# Nanobody substitutions at the surface of a Pontibacter cyclase

The target is a cyclase from Pontibacter, possibly a single domain of the full protein. The site considered here comprises a helical stretch, a neighbouring strand and the loop leading into that strand.

Target sequence: MGYLLIRHEVNDFDHWKTAYNEHKGAREKAGLRDLYLLQNKYNHNEVVILFETENDHRAQDFIESEDLKKAMERAGVVGMPEIRMLEGESAHV

Starting nanobody (VHH, 121 residues): QVQLQESGGGLVQPGGSLRLSCAASGFDFSDYYMYWVRQAPEKGLEWVSTIMPRGEVTYYADSVKGRFTVSRDNAKNTLYLQMNSLKPEDAAQYYCAKNPGLSLVLDALYRGQGTQVTVSS

All structures and effects on binding described here come from a structure prediction model, with no laboratory measurement behind them. Numbering is sequential along each chain, rather than by an antibody scheme.

Each mutant is made from, and compared with, the baseline, meaning the best design so far. Initially that is the starting nanobody, which the model cannot place reliably on the target.

## Arg54Asn

Binder Arg54 lies in CDR2 and has no assignable partner at this stage. Replacing it with asparagine is expected to reduce affinity. A long cation becomes a short amide, but the mutant's placement is also uncertain, so contacts cannot explain the result.

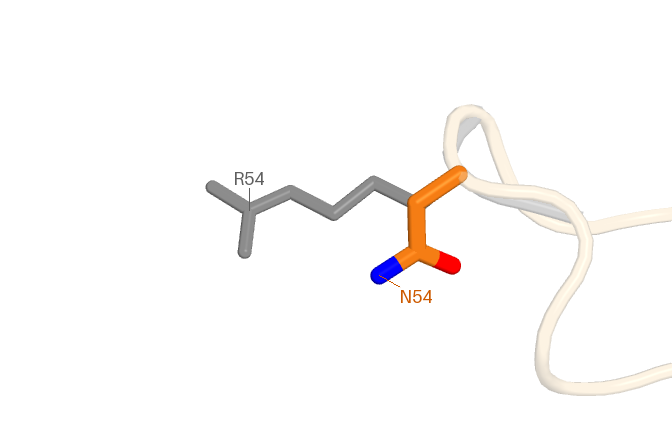
Arg54Asn, with the old binder laid onto the new pose, the old side chain gray and the new one orange; target residues, blue in these close-ups, are too distant to draw here. Each close-up shows one of several predicted models, with close polar atoms joined by dashes; some don't hold up in repeat predictions, and the text doesn't count them.

## Val57Asn

Val57, also in CDR2 and without known contacts, becomes a polar residue of similar size. The mutant comes out behind in the prediction, with no dependable pose to show why.

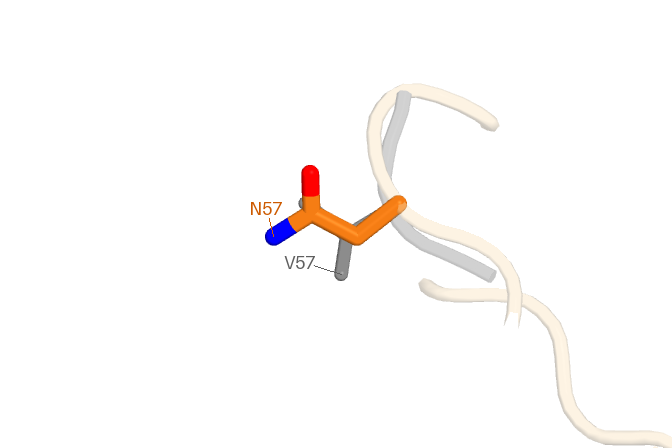
Val57Asn, with the old binder laid onto the new pose and no target residue near enough to draw.

## Val57His

Here the same binder valine gives way to a larger imidazole side chain. Histidine is likewise expected to reduce affinity, and the docking remains unresolved.

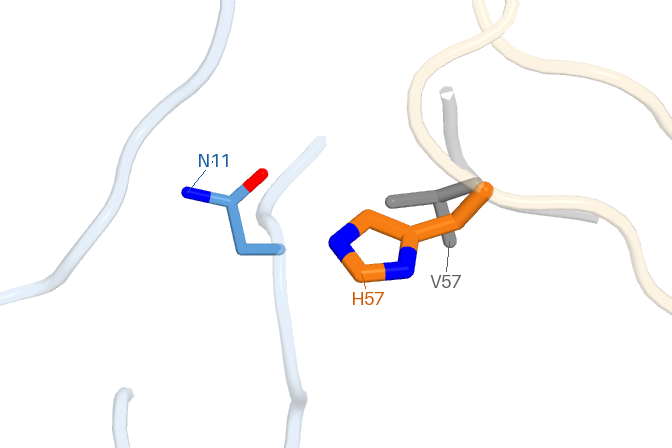
Val57His near target Asn11, with the old binder superposed on the new pose.

## Tyr59Phe and Ser103Arg

This pair removes a hydroxyl from CDR2 and adds a positive charge to CDR3, at positions whose partners are still undefined. It comes out behind in the prediction. Without a reliable complex or separate mutants, neither substitution can be blamed.

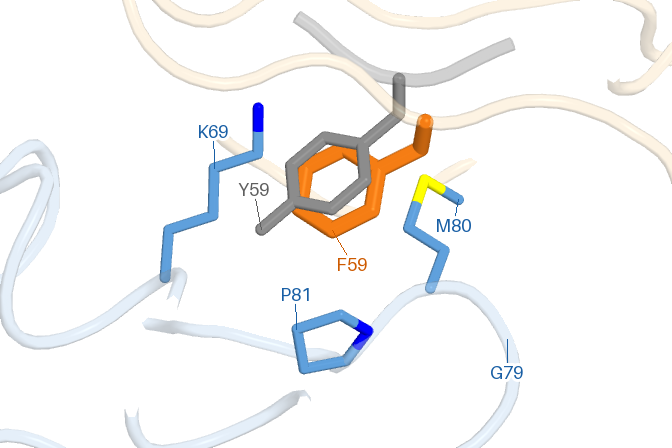
Tyr59Phe with target Lys69, Gly79, Met80 and Pro81.

## Arg54Gly

Glycine removes the side chain of binder Arg54 altogether. The change is expected to reduce affinity. Both replacements so far suggest that arginine contributes something, although no trustworthy contacts say what.

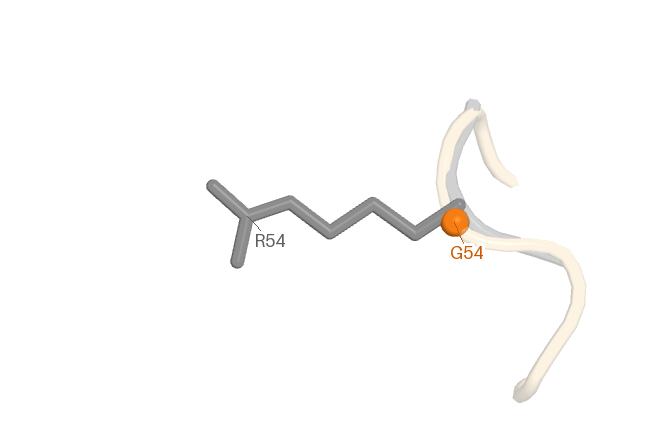
Arg54Gly, with the old binder laid onto the new pose and no target residue within drawing range.

## Ser103Val

In CDR3, Ser103, still without a defined partner, trades its hydroxyl for a branched hydrocarbon. The mutant falls behind in the prediction, for reasons its uncertain placement leaves open. The starting nanobody remains the baseline.

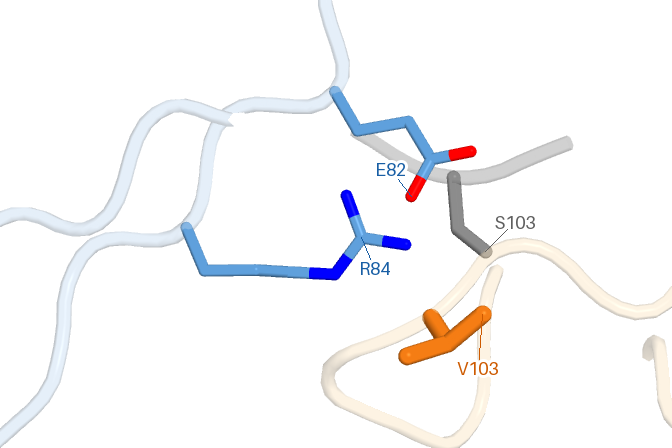
Ser103Val beside target Glu82 and Arg84, with the old binder superposed on the new pose.

## Gly101Asp

Binder Gly101 in CDR3 has no side chain and no established contact. With aspartate there, the mutant comes out far ahead in the prediction and becomes the baseline.

The nanobody now adopts a credible pose, in which Asp101 rests against Arg84 on the target strand and forms a salt bridge with it. The charge pair probably anchors CDR3, and losing a flexible glycine may also steady the loop.

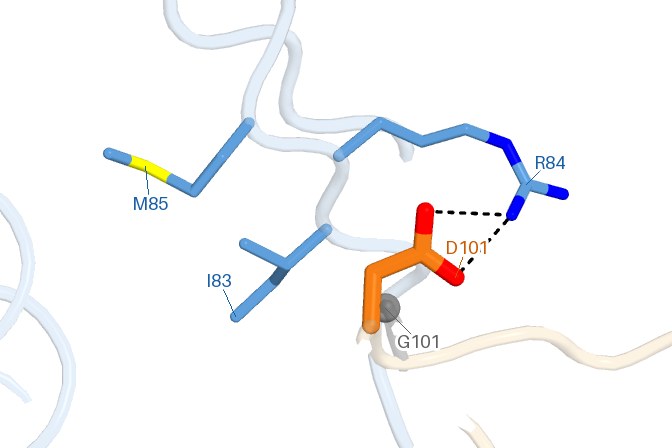
Gly101Asp with target Ile83, Arg84 and Met85.

## Ser103Pro

In the new baseline, binder Ser103 hydrogen-bonds to target Arg84. Proline here is expected to reduce affinity sharply, and the model no longer settles on a pose. Proline lacks both the hydroxyl and the backbone NH, and its ring may force CDR3 into a shape unsuited to the strand.

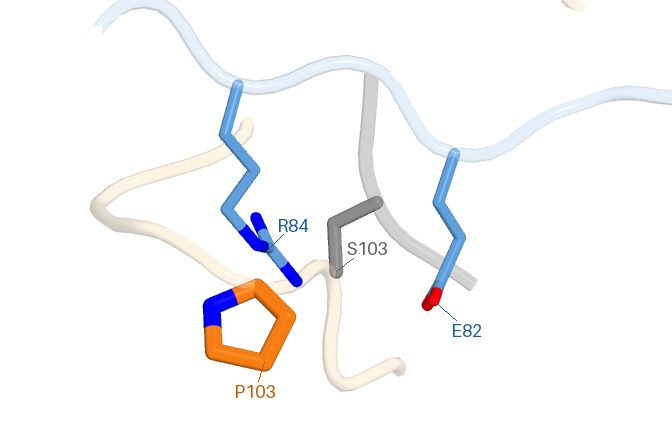
Ser103Pro beside target Glu82 and Arg84, with the mutant laid onto the baseline pose.

## Pro53Tyr

Pro53 in CDR2 lies against Glu64 of the target helix. Changing it to tyrosine puts the mutant far behind in the prediction. Tyr53 contacts target Gln60, and its backbone hydrogen-bonds to Glu64. These contacts apparently fail to compensate, perhaps because proline shapes the loop or the aromatic ring is too bulky.

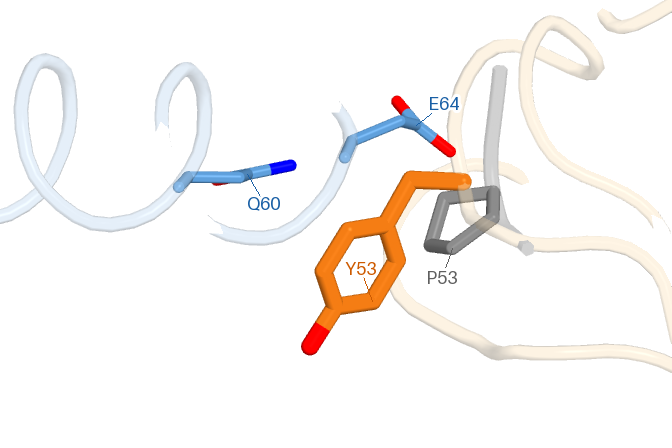
Pro53Tyr with target Gln60 and Glu64.

## Leu104Pro

Binder Leu104 in CDR3 touches target Met80 and Glu82. With proline in its place, the mutant comes out about level in the prediction, and the baseline keeps leucine. Pro104 retains only the Glu82 contact, suggesting that contact with Met80 from this position is dispensable.

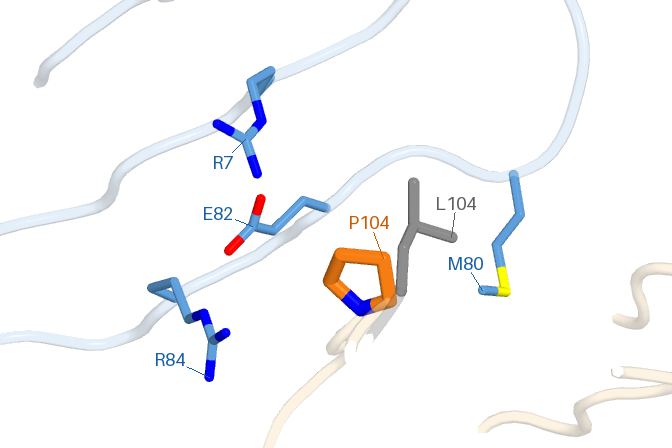
Leu104Pro with target Arg7, Met80, Glu82 and Arg84.

## Asp101Glu

This substitution adds one methylene to the binder acid that pairs with target Arg84. It is expected to reduce affinity. Glu101 keeps both the packing and the salt bridge, and binder Tyr59 gains contact with target Lys69, so the contacts do not explain the loss. The shorter aspartate may simply hold the charge with less conformational freedom.

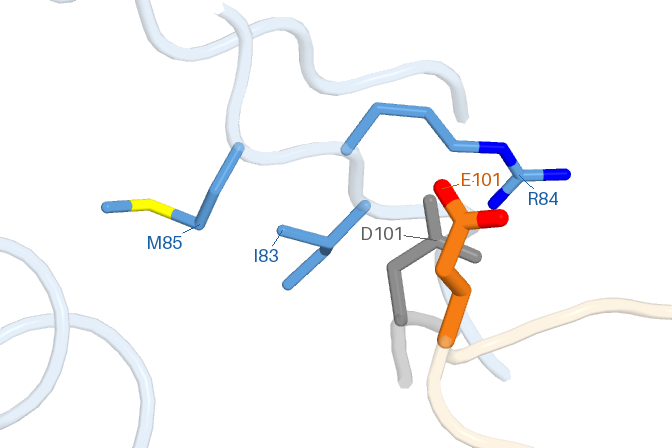
Asp101Glu with target Ile83, Arg84 and Met85.

## Arg54Gly with Asp101 present

Glycine again replaces binder Arg54, which now has defined partners: it forms salt bridges with target Asp61 and Glu64, and its backbone hydrogen-bonds to Glu64. The mutant comes out behind in the prediction.

Gly54 makes no persistent contact, and the nanobody shifts. Binder Tyr35 and Tyr59 reach target Met80 and Lys69, respectively, and binder Leu104 gains a main-chain hydrogen bond with target Ile83. Meanwhile, binder Met52, Asp101 and Leu102 lose their respective packing against target Ile63, Arg84 and Met80. Arginine's hold on the acidic helix thus seems to help orient the whole binder.

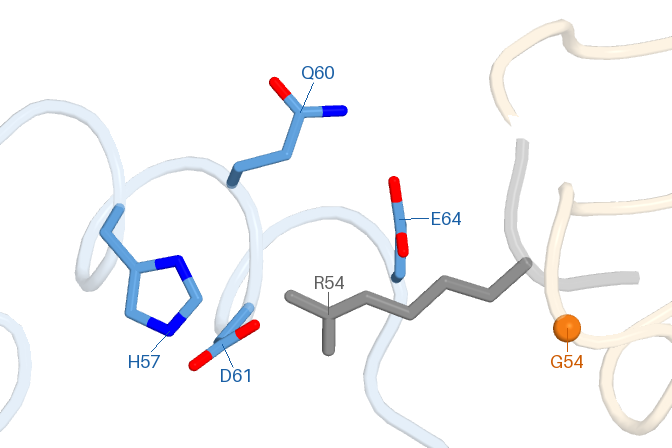
Arg54Gly with target His57, Gln60, Asp61 and Glu64.

## Arg54Gln and Val105Ile

The same salt-bridging arginine becomes glutamine, while CDR3 Val105, which has no consistent target partner, becomes isoleucine. Together they are expected to reduce affinity greatly, and the pose becomes uncertain. Losing the positive charge is a plausible cause, consistent with the other substitutions at position 54, but Ile105 may contribute.

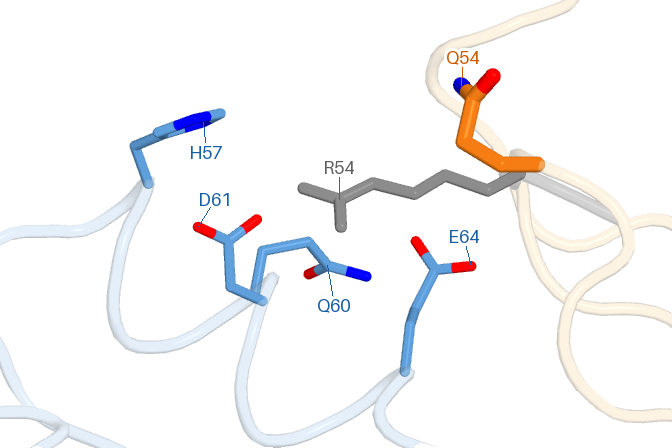
Arg54Gln near target His57, Gln60, Asp61 and Glu64, with the mutant laid onto the baseline pose.

## Val57Lys

Binder Val57 sits against target Glu64 and Lys69. The lysine mutant comes out far behind in the prediction and cannot be placed reliably. Repulsion from Lys69 is possible, but asparagine and histidine also fall behind in the starting background, so a broader inference is that this position prefers a compact nonpolar residue.

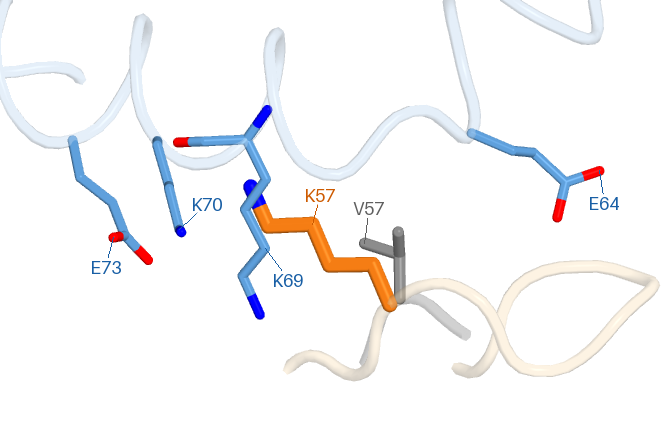
Val57Lys near target Glu64, Lys69, Lys70 and Glu73, with the mutant laid onto the baseline pose.

## Met52Phe and Ser103Thr

Met52 in CDR2 contacts target Ile63 and Glu64, while Ser103 in CDR3 hydrogen-bonds to target Arg84. Changing them to phenylalanine and threonine is expected to enhance affinity, and both substitutions enter the baseline.

Phe52 keeps the helix contacts and also reaches target Ile83, whereas Thr103 only grazes Arg84. Binder Tyr59 gains contact with target Gly79, and binder Pro53 loses its contact with Glu64. An aromatic ring spanning the isoleucines of helix and strand is an attractive explanation, although neither substitution is tested alone.

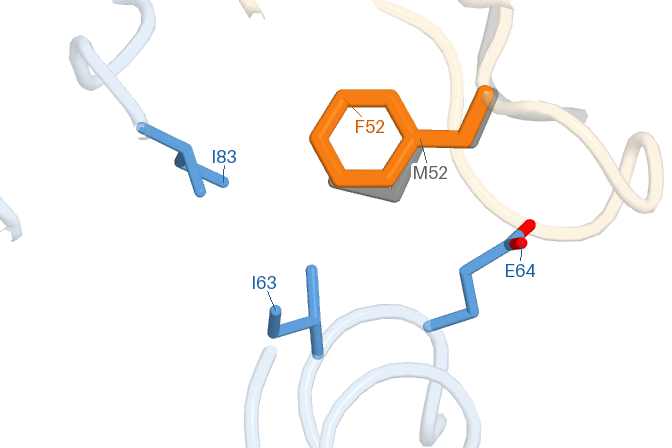
Met52Phe with target Ile63, Glu64 and Ile83.

## Glu56Ser

Binder Glu56 in CDR2 makes only glancing contact with target Glu64. The serine mutant comes out ahead in the prediction and is carried forward. Ser56 hydrogen-bonds to both the backbone and the side chain of Glu64. The likely benefit is twofold: repulsion between two acids disappears, and a small hydroxyl fits close to the helix.

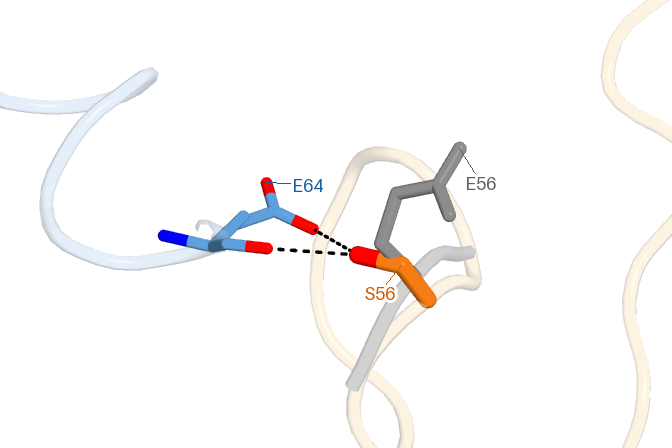
Glu56Ser with target Glu64.

## Leu102Tyr

Leu102 in CDR3 nestles among target Met80, Pro81 and Ile83 and shares a main-chain hydrogen bond with Ile83. Tyrosine here is expected to reduce affinity.

Tyr102 loses those interactions and merely brushes target Met85. Binder Leu104 takes over the bond to Ile83 and exchanges target Glu82 for Pro81, while binder Thr103 replaces Asp101 in packing against Arg84. It looks as though CDR3 slips along the strand because the larger ring does not fit the leucine's place.

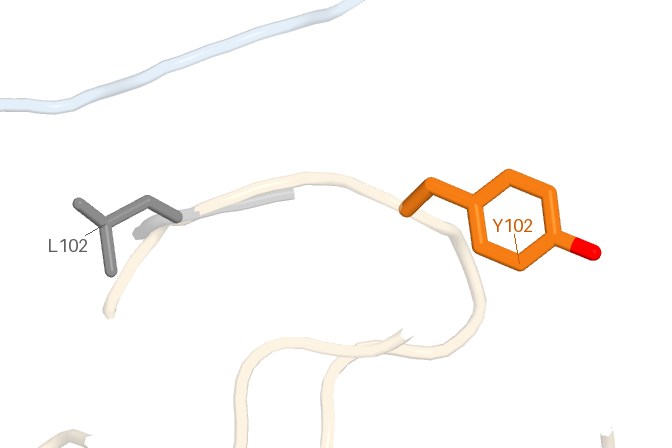
Leu102Tyr, with the old binder laid onto the new pose and no target residue close enough to draw.

## Val57Ile and Tyr59Arg

In CDR2, Val57 touches target Glu64, and Tyr59 lies across the target loop at Gly79, Met80 and Pro81. With isoleucine and arginine in their places, the mutant comes out far behind in the prediction.

Ile57 still touches Glu64, but Arg59 offers only a hydrogen bond to the Gly79 backbone, and binder Leu104 loses contact with target Glu82. Losing the aromatic cover over the loop is a likely cause, though the two effects cannot be separated.

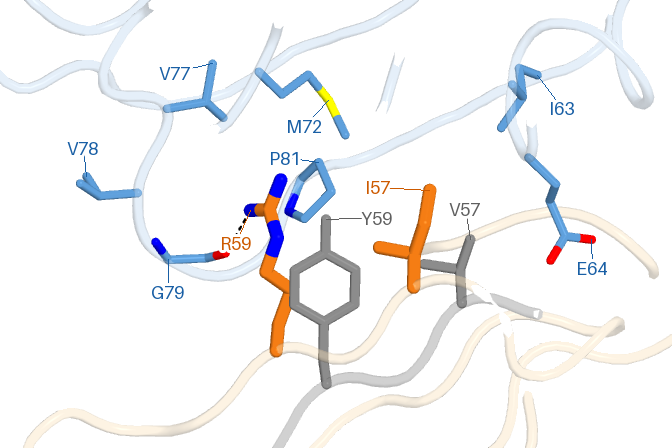
Tyr59Arg and Val57Ile with target Ile63, Glu64, Met72, Val77, Val78, Gly79 and Pro81.

## The resulting design and the target's preferences

The best design carries Met52Phe, Glu56Ser, Gly101Asp and Ser103Thr. It comes out far ahead of the starting nanobody in the prediction, with a confidently modelled interface.

Final sequence: QVQLQESGGGLVQPGGSLRLSCAASGFDFSDYYMYWVRQAPEKGLEWVSTIFPRGSVTYYADSVKGRFTVSRDNAKNTLYLQMNSLKPEDAAQYYCAKNPDLTLVLDALYRGQGTQVTVSS

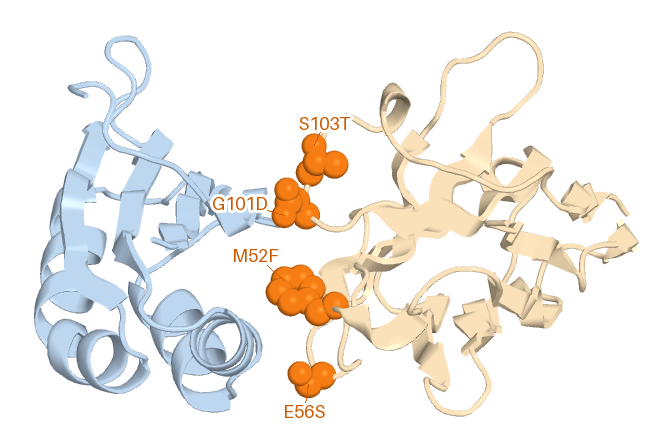
The final complex, with the target pale blue, the binder pale orange and side chains that differ from the start as orange spheres.

Along the target strand, the predictions favor a short acid at binder position 101, the substitution with the largest computed benefit. Asp101 first appears in a salt bridge with target Arg84; in the final complex it lies against that arginine and hydrogen-bonds to the Met85 backbone. Beside it, binder Leu102 supplies aliphatic packing and a main-chain bond to target Ile83.

At the acidic helix, they favor arginine at binder position 54 to pair with target Asp61 and Glu64, a small hydroxyl at 56 and a compact valine at 57. The remaining surface is largely nonpolar. Binder Phe52, favored together with Thr103, spans target Ile63 and Ile83, while binder Tyr59 covers the loop. Framework Trp47, CDR2 Thr50 and CDR3 Leu104 help surround target Met80.

The predictions disfavor removing the charge at binder position 54, keeping an acid at 56, lengthening the acid at 101, or putting tyrosine at 53 or 102. Polar or charged replacements at 57 also fare poorly, as do both double mutants that replace Tyr59. Proline depends on its position: it is favored over tyrosine at 53, tolerated at 104 and strongly disfavored at 103.